Editing a minibinder against a FliG domain-containing protein

The binder covers a largely nonpolar surface where the target's β-strands meet a helix, along with an exposed strand edge and nearby loops. The target is a flagellar motor switch protein FliG C-terminal domain-containing protein from Thiomicrorhabdus. The binder, 64 residues long, lays two helices on this surface and pairs its own strand with that edge.

Target sequence: MRVGIKKVQENEWLVHIGPASIKLDHFSVALLNITLQNMLALEDGAEHSSSNSYIELGLRIKELKALDVQKLLHELDNADLVVMMQVAEDNDLNSLIINNSGAILAKQLEMDLQAKRQLDEEQAKDAIRRIVMKMFELEGKGQIEFINENTQYI

Starting binder sequence: MTDEKAAEILRGLVSGELEPQELTPKERKVQISITMFILSIVKYQEEEPGNNIGKEYWVEVPVN

This is the structural model for those sequences.
Amino acid sequence: MRVGIKKVQENEWLVHIGPASIKLDHFSVALLNITLQNMLALEDGAEHSSSNSYIELGLRIKELKALDVQKLLHELDNADLVVMMQVAEDNDLNSLIINNSGAILAKQLEMDLQAKRQLDEEQAKDAIRRIVMKMFELEGKGQIEFINENTQYI
Amino acid sequence: MTDEKAAEILRGLVSGELEPQELTPKERKVQISITMFILSIVKYQEEEPGNNIGKEYWVEVPVN
């Protein structure tokens, strides 16, 4: 099977599988990285969900320093934040976001989290996608940095 | 596996509409190879200085 990849612009690739073409963006690449790990680890019949892969990407907010979380929150739609916090159900994420929010936003987030809404899966994925794409945009501009182990031997 | 089937699977994986456990072991092995190739090229381009726009790479992925 002949497979090709061409970079067509910044953060955009075209993949060829014979005559077929698949367009990728930065989010697609990030999702594929998680999907690869899941495919490699699928030995014991563990259940995997694309919703959980989206949540895993959204949880990368926890890899940001407090100042960088504040920068991110200024760029996001508060409705998207609430949706992600509701579906992720991660207390550490919620504390991090609330503690780095202004008093008005923090109060609104706490109230909205208590509302316990039933969310459409596609709406939740779209909200998380927007948040993650904003993180990638700000990182690409050098405005935020993920706390990664980038050990280089000189 | 046909080129069309492999492309359909990749589209499902990148959209999140298809779960890895829905694949047969053969399908999953092929998609692992395709995905490893894609990610290796993207990582290579991120680490390489200069303009990578328009650069194209090809691989033969074994099937069956």
């Amino acid at each position: 099977m002949r497979v090709g990849i061409k970079k067509v612009q910044e953060n955009e690739w075209l993949v060829h599988i014979g005559p077929a073409s698949i367009k990728l963006d930065h989010f697609s690449v990030a999702l594929l990285n998680i999907t690869l790990q899941n495919m490699l680890a699928l030995e014991d019949g563990a259940e995997h969900s694309s919703s959980n892969s989206y949540i895993e990407l959204g949880l990368r907010i926890k890899e940001l320093k407090a100042l960088d979380v504040q920068k991110l929150l200024h760029e996001l739609d508060n409705a998207d934040l609430v949706v992600m916090m509701q579906v992720a159900e991660d207390n550490d994420l919620n504390s991090l976001i609330i503690n780095n929010s202004g008093a008005i936003l923090a109060k609104q987030l706490e109230m909205d989290l208590q509302a316990k809404r039933q969310l459409d899966e596609e709406q939740a994925k779209d909200a998380i996608r927007r948040i993650v794409m904003k993180m990638f945009e700000l990182e690409g501009k050098g405005q935020i940095e993920f706390i990664n182990e980038n050990t280089q031997y000189i | 596996m046909t080129d069309e089937k492999a492309a359909e699977i990749l589209r499902g994986l990148v959209s999140g509409e298809l779960e890895p456990q829905e694949l047969t072991p053969k399908e999953r092995k092929v998609q692992i190879s395709i995905t490893m190739f894609i990610l290796s090229i993207v990582k290579y381009q991120e680490e390489e200085p200069g303009n990578n726009i328009g650069k194209e790479y090809w691989v033969e992925v074994p099937v069956n």

All structures and binding outcomes here are computer predictions, not measurements. Each variant makes one edit to the parent, the best design so far, and is compared with it.

Q: What does I38V do in the binder's second helix?

A: The variant ranks about level with the parent and is set aside. Isoleucine lies against target I5, V15 and L24. Valine, one carbon shorter, still reaches I5 and V15, which appears to be enough.

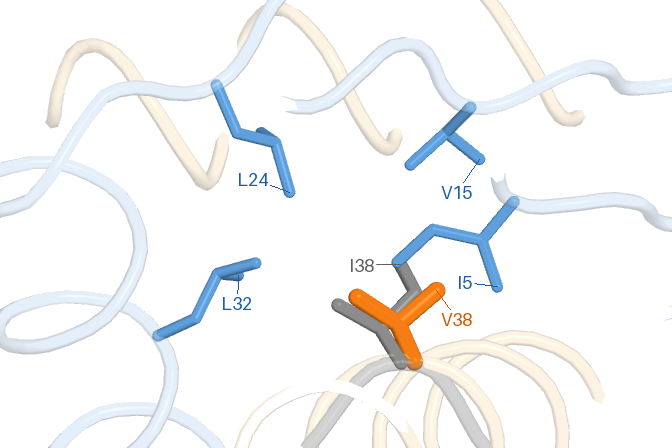
I38V beside target I5, V15, L24 and L32, with the old side chain gray, the new one orange and target residues blue. Only one of the repeated predictions is pictured each time, with dashes for its possible hydrogen bonds; the text follows the consensus of the predictions, so the two can differ.

Q: How does E56D fare in the binder's strand?

A: The rank is essentially unchanged, so the parent stays. Both acidic side chains rest against target K6. Neighbouring binder K55 loses its backbone hydrogen bond with target K7, at no evident cost.

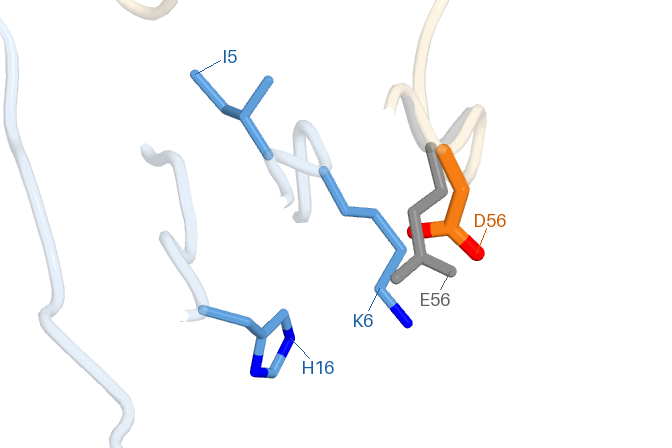
E56D with target I5, K6 and H16.

Q: What about M1I, at the binder's N-terminus?

A: It ranks neither better nor worse and is not kept. The binder's methionine leans on the target's own M1, whereas isoleucine only grazes it. This contact at the chain's end seems to matter little.

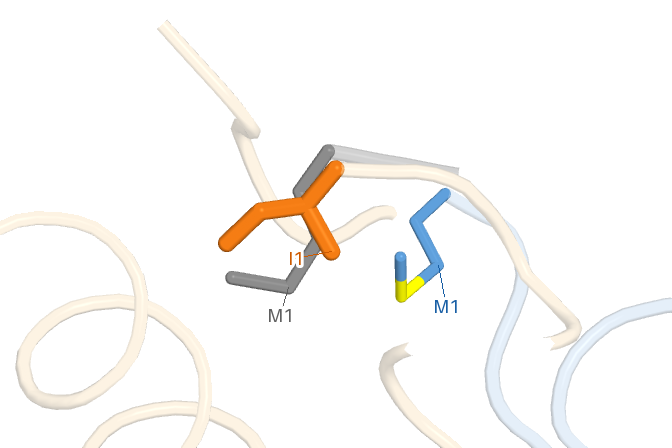
M1I next to target M1.

Q: What follows from V14A in the binder's first helix?

A: V14A is predicted to strengthen binding, and the variant becomes the parent. Valine contacts target L24 and L32, and alanine keeps only L32. Elsewhere, binder D3, A7 and L13 gain contact with target P19, I22 and M39, respectively, while binder M1 loses its contact. The smaller side chain may let the helix settle more comfortably, and alanine also suits helices better than valine.

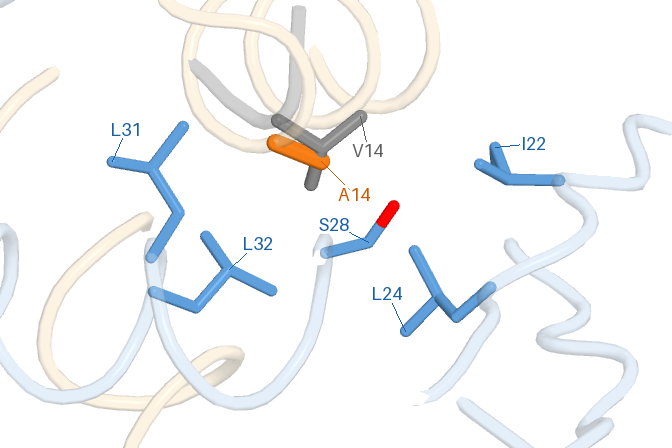
V14A among target I22, L24, S28, L31 and L32.

Q: How does K55I, in the binder's strand, compare?

A: It ranks lower and is dropped. Lysine's backbone hydrogen bonds with target K7, while isoleucine loses that bond and only skims target I5, K6 and K7. Binder L10 also leaves target I17, though binder E56 gains a hydrogen bond to target H16. Since E56D loses the same K7 bond harmlessly, the contacts leave the cause uncertain.

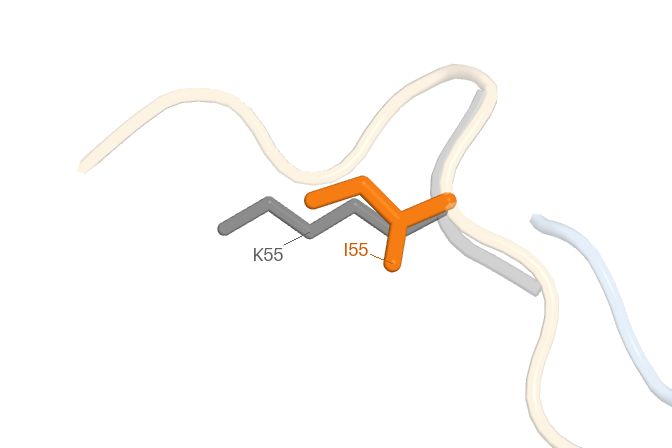
K55I, with no target residue near enough to be drawn.

Q: What happens with I41V in the binder's second helix?

A: Predicted binding holds steady, and the parent is retained. Either branched, nonpolar side chain touches target I5, so the extra carbon looks dispensable.

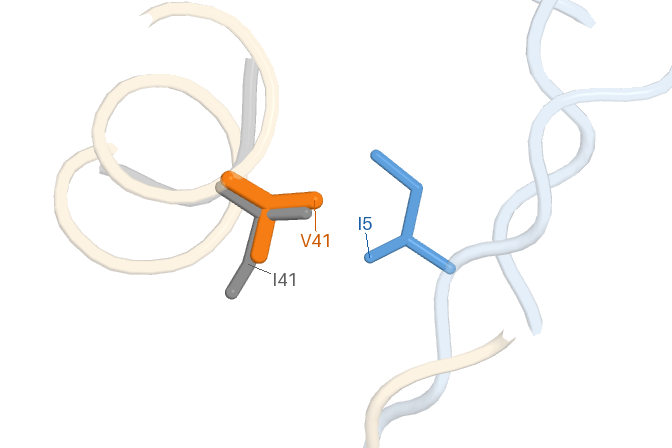
I41V beside target I5.

Q: What does T35S do in that same helix?

A: This variant ranks higher and takes over as the parent, carrying V14A with it. Serine contacts target L32 and L36, just as threonine does. Binder P20 and Q21 gain contact with target T35 and E47, respectively, while binder A7 slips off target I22 and binder A14 off target L32. Removing a methyl group may ease the fit against the target's helix, though the local contacts alone do not explain the gain.

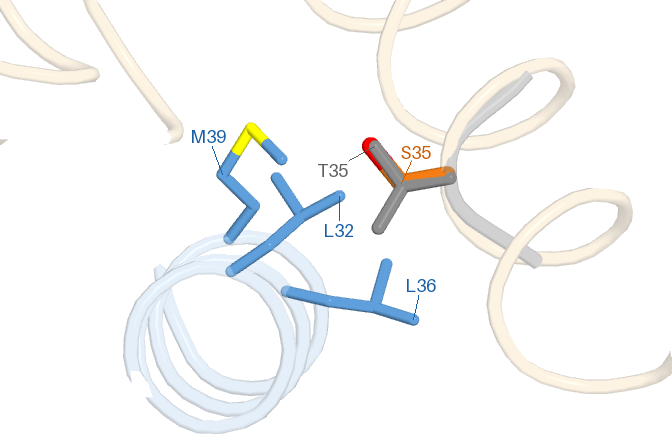
T35S with target L32, L36 and M39.

Q: How does L13E fare in the binder's first helix?

A: It ranks far worse and is discarded. Leucine covers target T35 and M39, but glutamate keeps only T35. The following loop suffers too: binder G16 loses its backbone hydrogen bond to target S50, and binder E19 no longer nestles against target S49 and S50. A charge on this mostly nonpolar patch is probably costly to shield from water, and it may unsettle the loop.

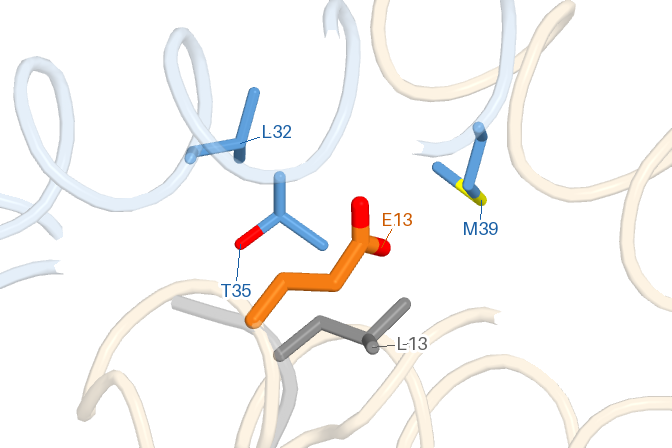
L13E near target L32, T35 and M39.

Q: What comes of R28I in the binder's second helix?

A: The two designs rank alike, so the edit is left behind. Arginine lies along target M39, while isoleucine meets target L42 instead. Binder L39 loses touch with target V29 and L32. One nonpolar contact may stand in for another at position 28, where the positive charge seems unnecessary.

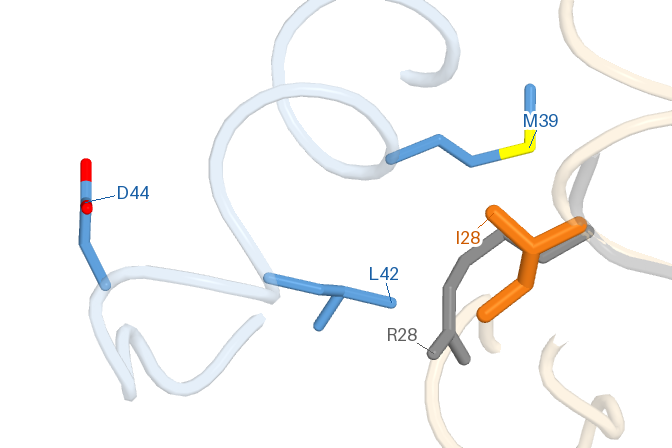
R28I with target M39, L42 and D44.

Q: And I53L, in the loop before the binder's strand?

A: The rank hardly moves, and the parent stands. Isoleucine touches target K7 and Q9, while leucine touches V8 and Q9. Either shape seems to suit this edge of the interface, even though binder K55 again loses its backbone bond with target K7.

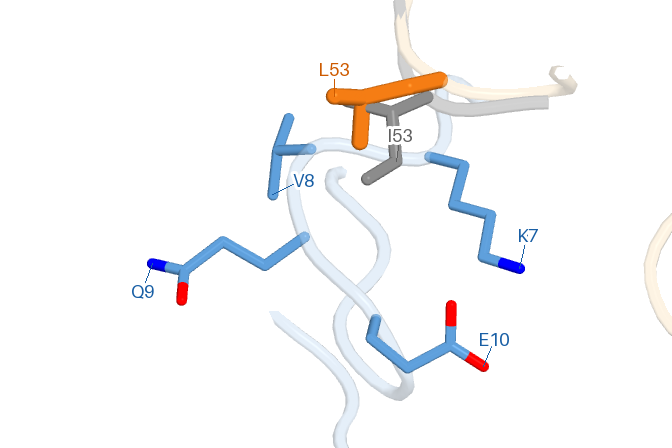
I53L alongside target K7, V8, Q9 and E10.

Q: What does A14S do in the binder's first helix?

A: It ranks on a par with the parent and is not adopted. Alanine now only brushes target L24, S28, L31 and L32, and serine makes fuller contact with L32. Taken with V14A, this suggests that small size matters more here than nonpolar character.

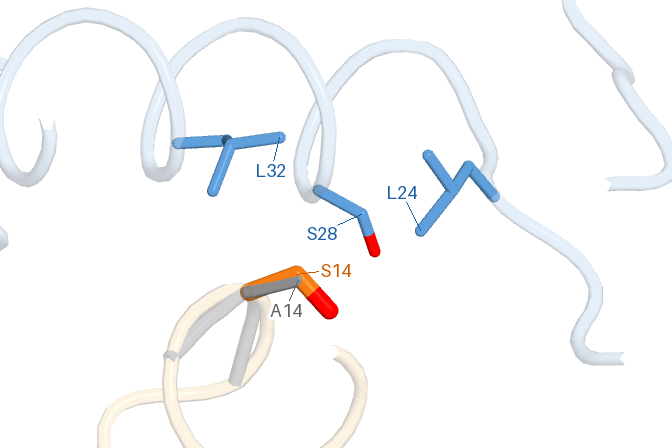
A14S with target L24, S28 and L32.

Q: How does E19D fare in the loop between the binder's helices?

A: The edit is predicted to weaken binding, so E19 stays. Glutamate rests against target S49 and S50 and hydrogen bonds to both the backbone and side chain of S50. Aspartate keeps the S49 contact and the backbone bond but loses the rest, probably for lack of reach. A new salt bridge between binder R28 and target E43 does not make up the difference.

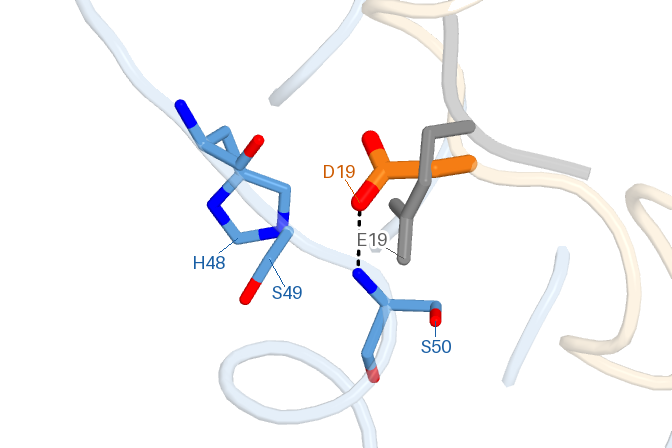
E19D by target H48, S49 and S50.

Q: What about D3K, near the start of the binder's first helix?

A: D3K ranks worse and is not carried forward. Aspartate sits against target I17, G18 and P19, whereas lysine contacts only I17. Binder I34 also loses target I17, and binder L39 loses target L32. Reduced cover of the G18 and P19 loop may be responsible, and a positive charge is generally less favorable at a helix's N-terminal end.

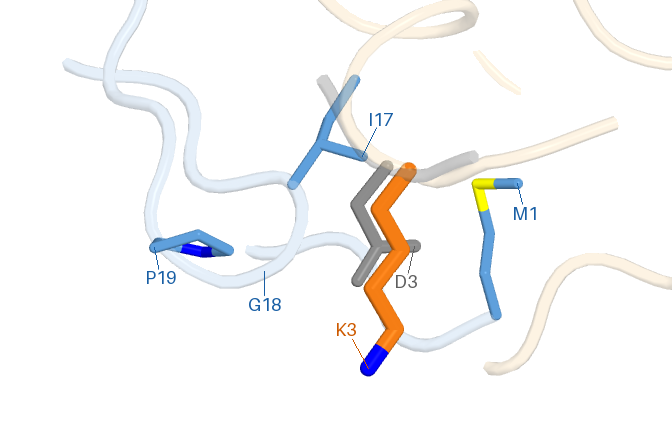
D3K with target M1, I17, G18 and P19.

Q: What does D3W do at the same position?

A: It ties with the parent, which keeps its place. Tryptophan preserves aspartate's contacts with target I17, G18 and P19 and adds target M1, while binder A7 and I34 lose target I17. Covering this loop thus seems to matter more than carrying a negative charge.

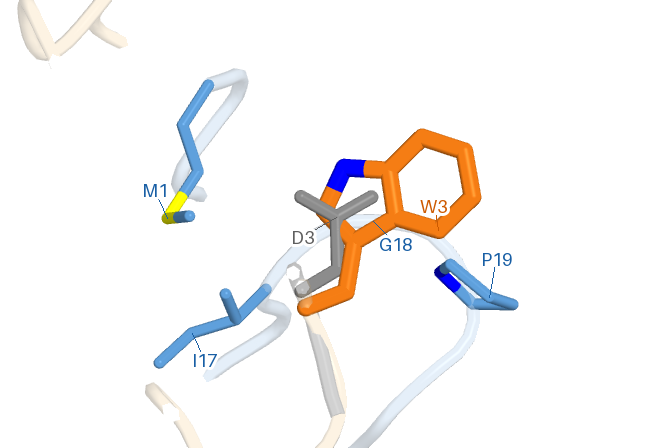
D3W with target M1, I17, G18 and P19.

Q: How does N52T, in the loop before the binder's strand, compare?

A: No clear change in rank results, and N52 remains. Asparagine scarcely reaches target K7, while threonine hydrogen bonds to it. Binder K55 loses its backbone bond with that same residue and binder L39 leaves target L32, so gains and losses may cancel.

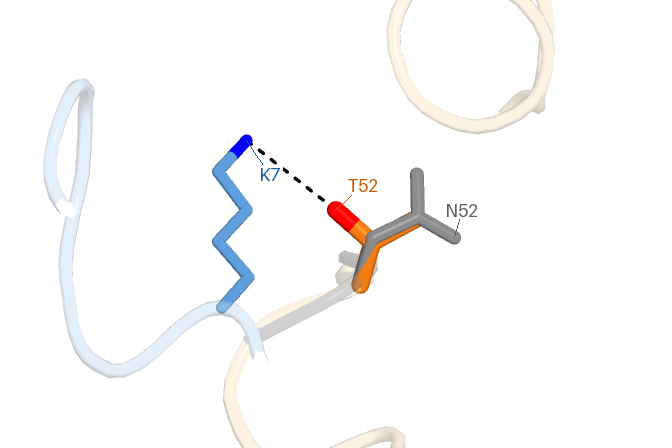
N52T beside target K7.

Q: What happens with E19V in the loop between the binder's helices?

A: The variant ranks below the parent and is set aside. Valine still touches target S49 and S50, but its side chain cannot form glutamate's hydrogen bonds. Binder G16 also loses its backbone bond to target K125. Together with E19D, this suggests that the site needs both length and a hydrogen-bond acceptor.

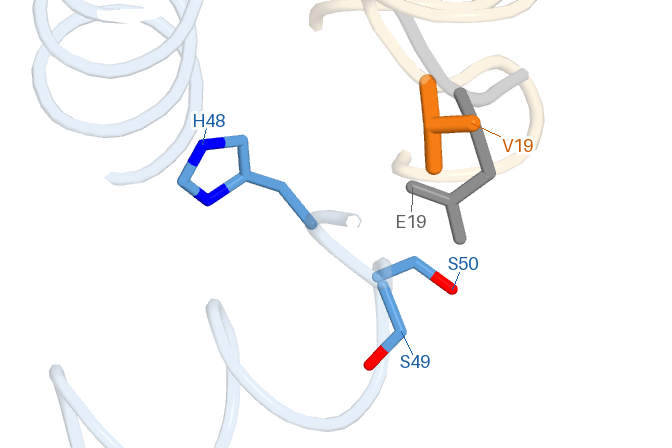
E19V by target H48, S49 and S50.

The best design overall carries V14A and T35S. It ranks far higher than the starting binder, and its interface is predicted with confidence.

Final binder sequence: MTDEKAAEILRGLASGELEPQELTPKERKVQISISMFILSIVKYQEEEPGNNIGKEYWVEVPVN

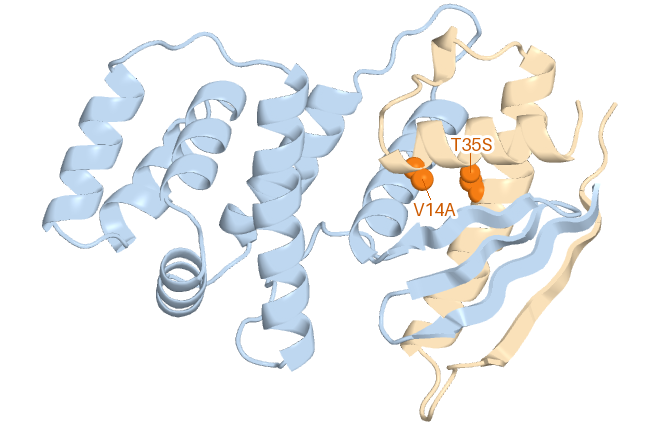
The whole final complex, with the target pale blue, the binder pale orange and the side chains that differ from the start as orange spheres.

The predictions favor a nonpolar core with room for a close fit. Binder L10, L13, I32, I38 and L39 cover the target's strands and the helix face bearing L32, L36 and M39. Binder position 13 does far better with leucine than with a charged glutamate. Small side chains are favored beside target L32: alanine or serine at binder position 14, and serine at 35.

Around that core, the predictions favor glutamate at binder position 19 to hydrogen bond with target S50, and aspartate or tryptophan at position 3 to cover target I17, G18 and P19. Binder G54, K55, Y57, V59 and V61 pair through their backbones with the target's first strand, a feature these variants probe only in part. Binder positions 1, 28, 38, 41, 52, 53 and 56 accept the edits tried without improving. The choices to avoid for predicted binding are glutamate at binder position 13 above all, then aspartate or valine at 19, lysine at 3, isoleucine at 55, and a return to the bulkier, branched residues at 14 and 35.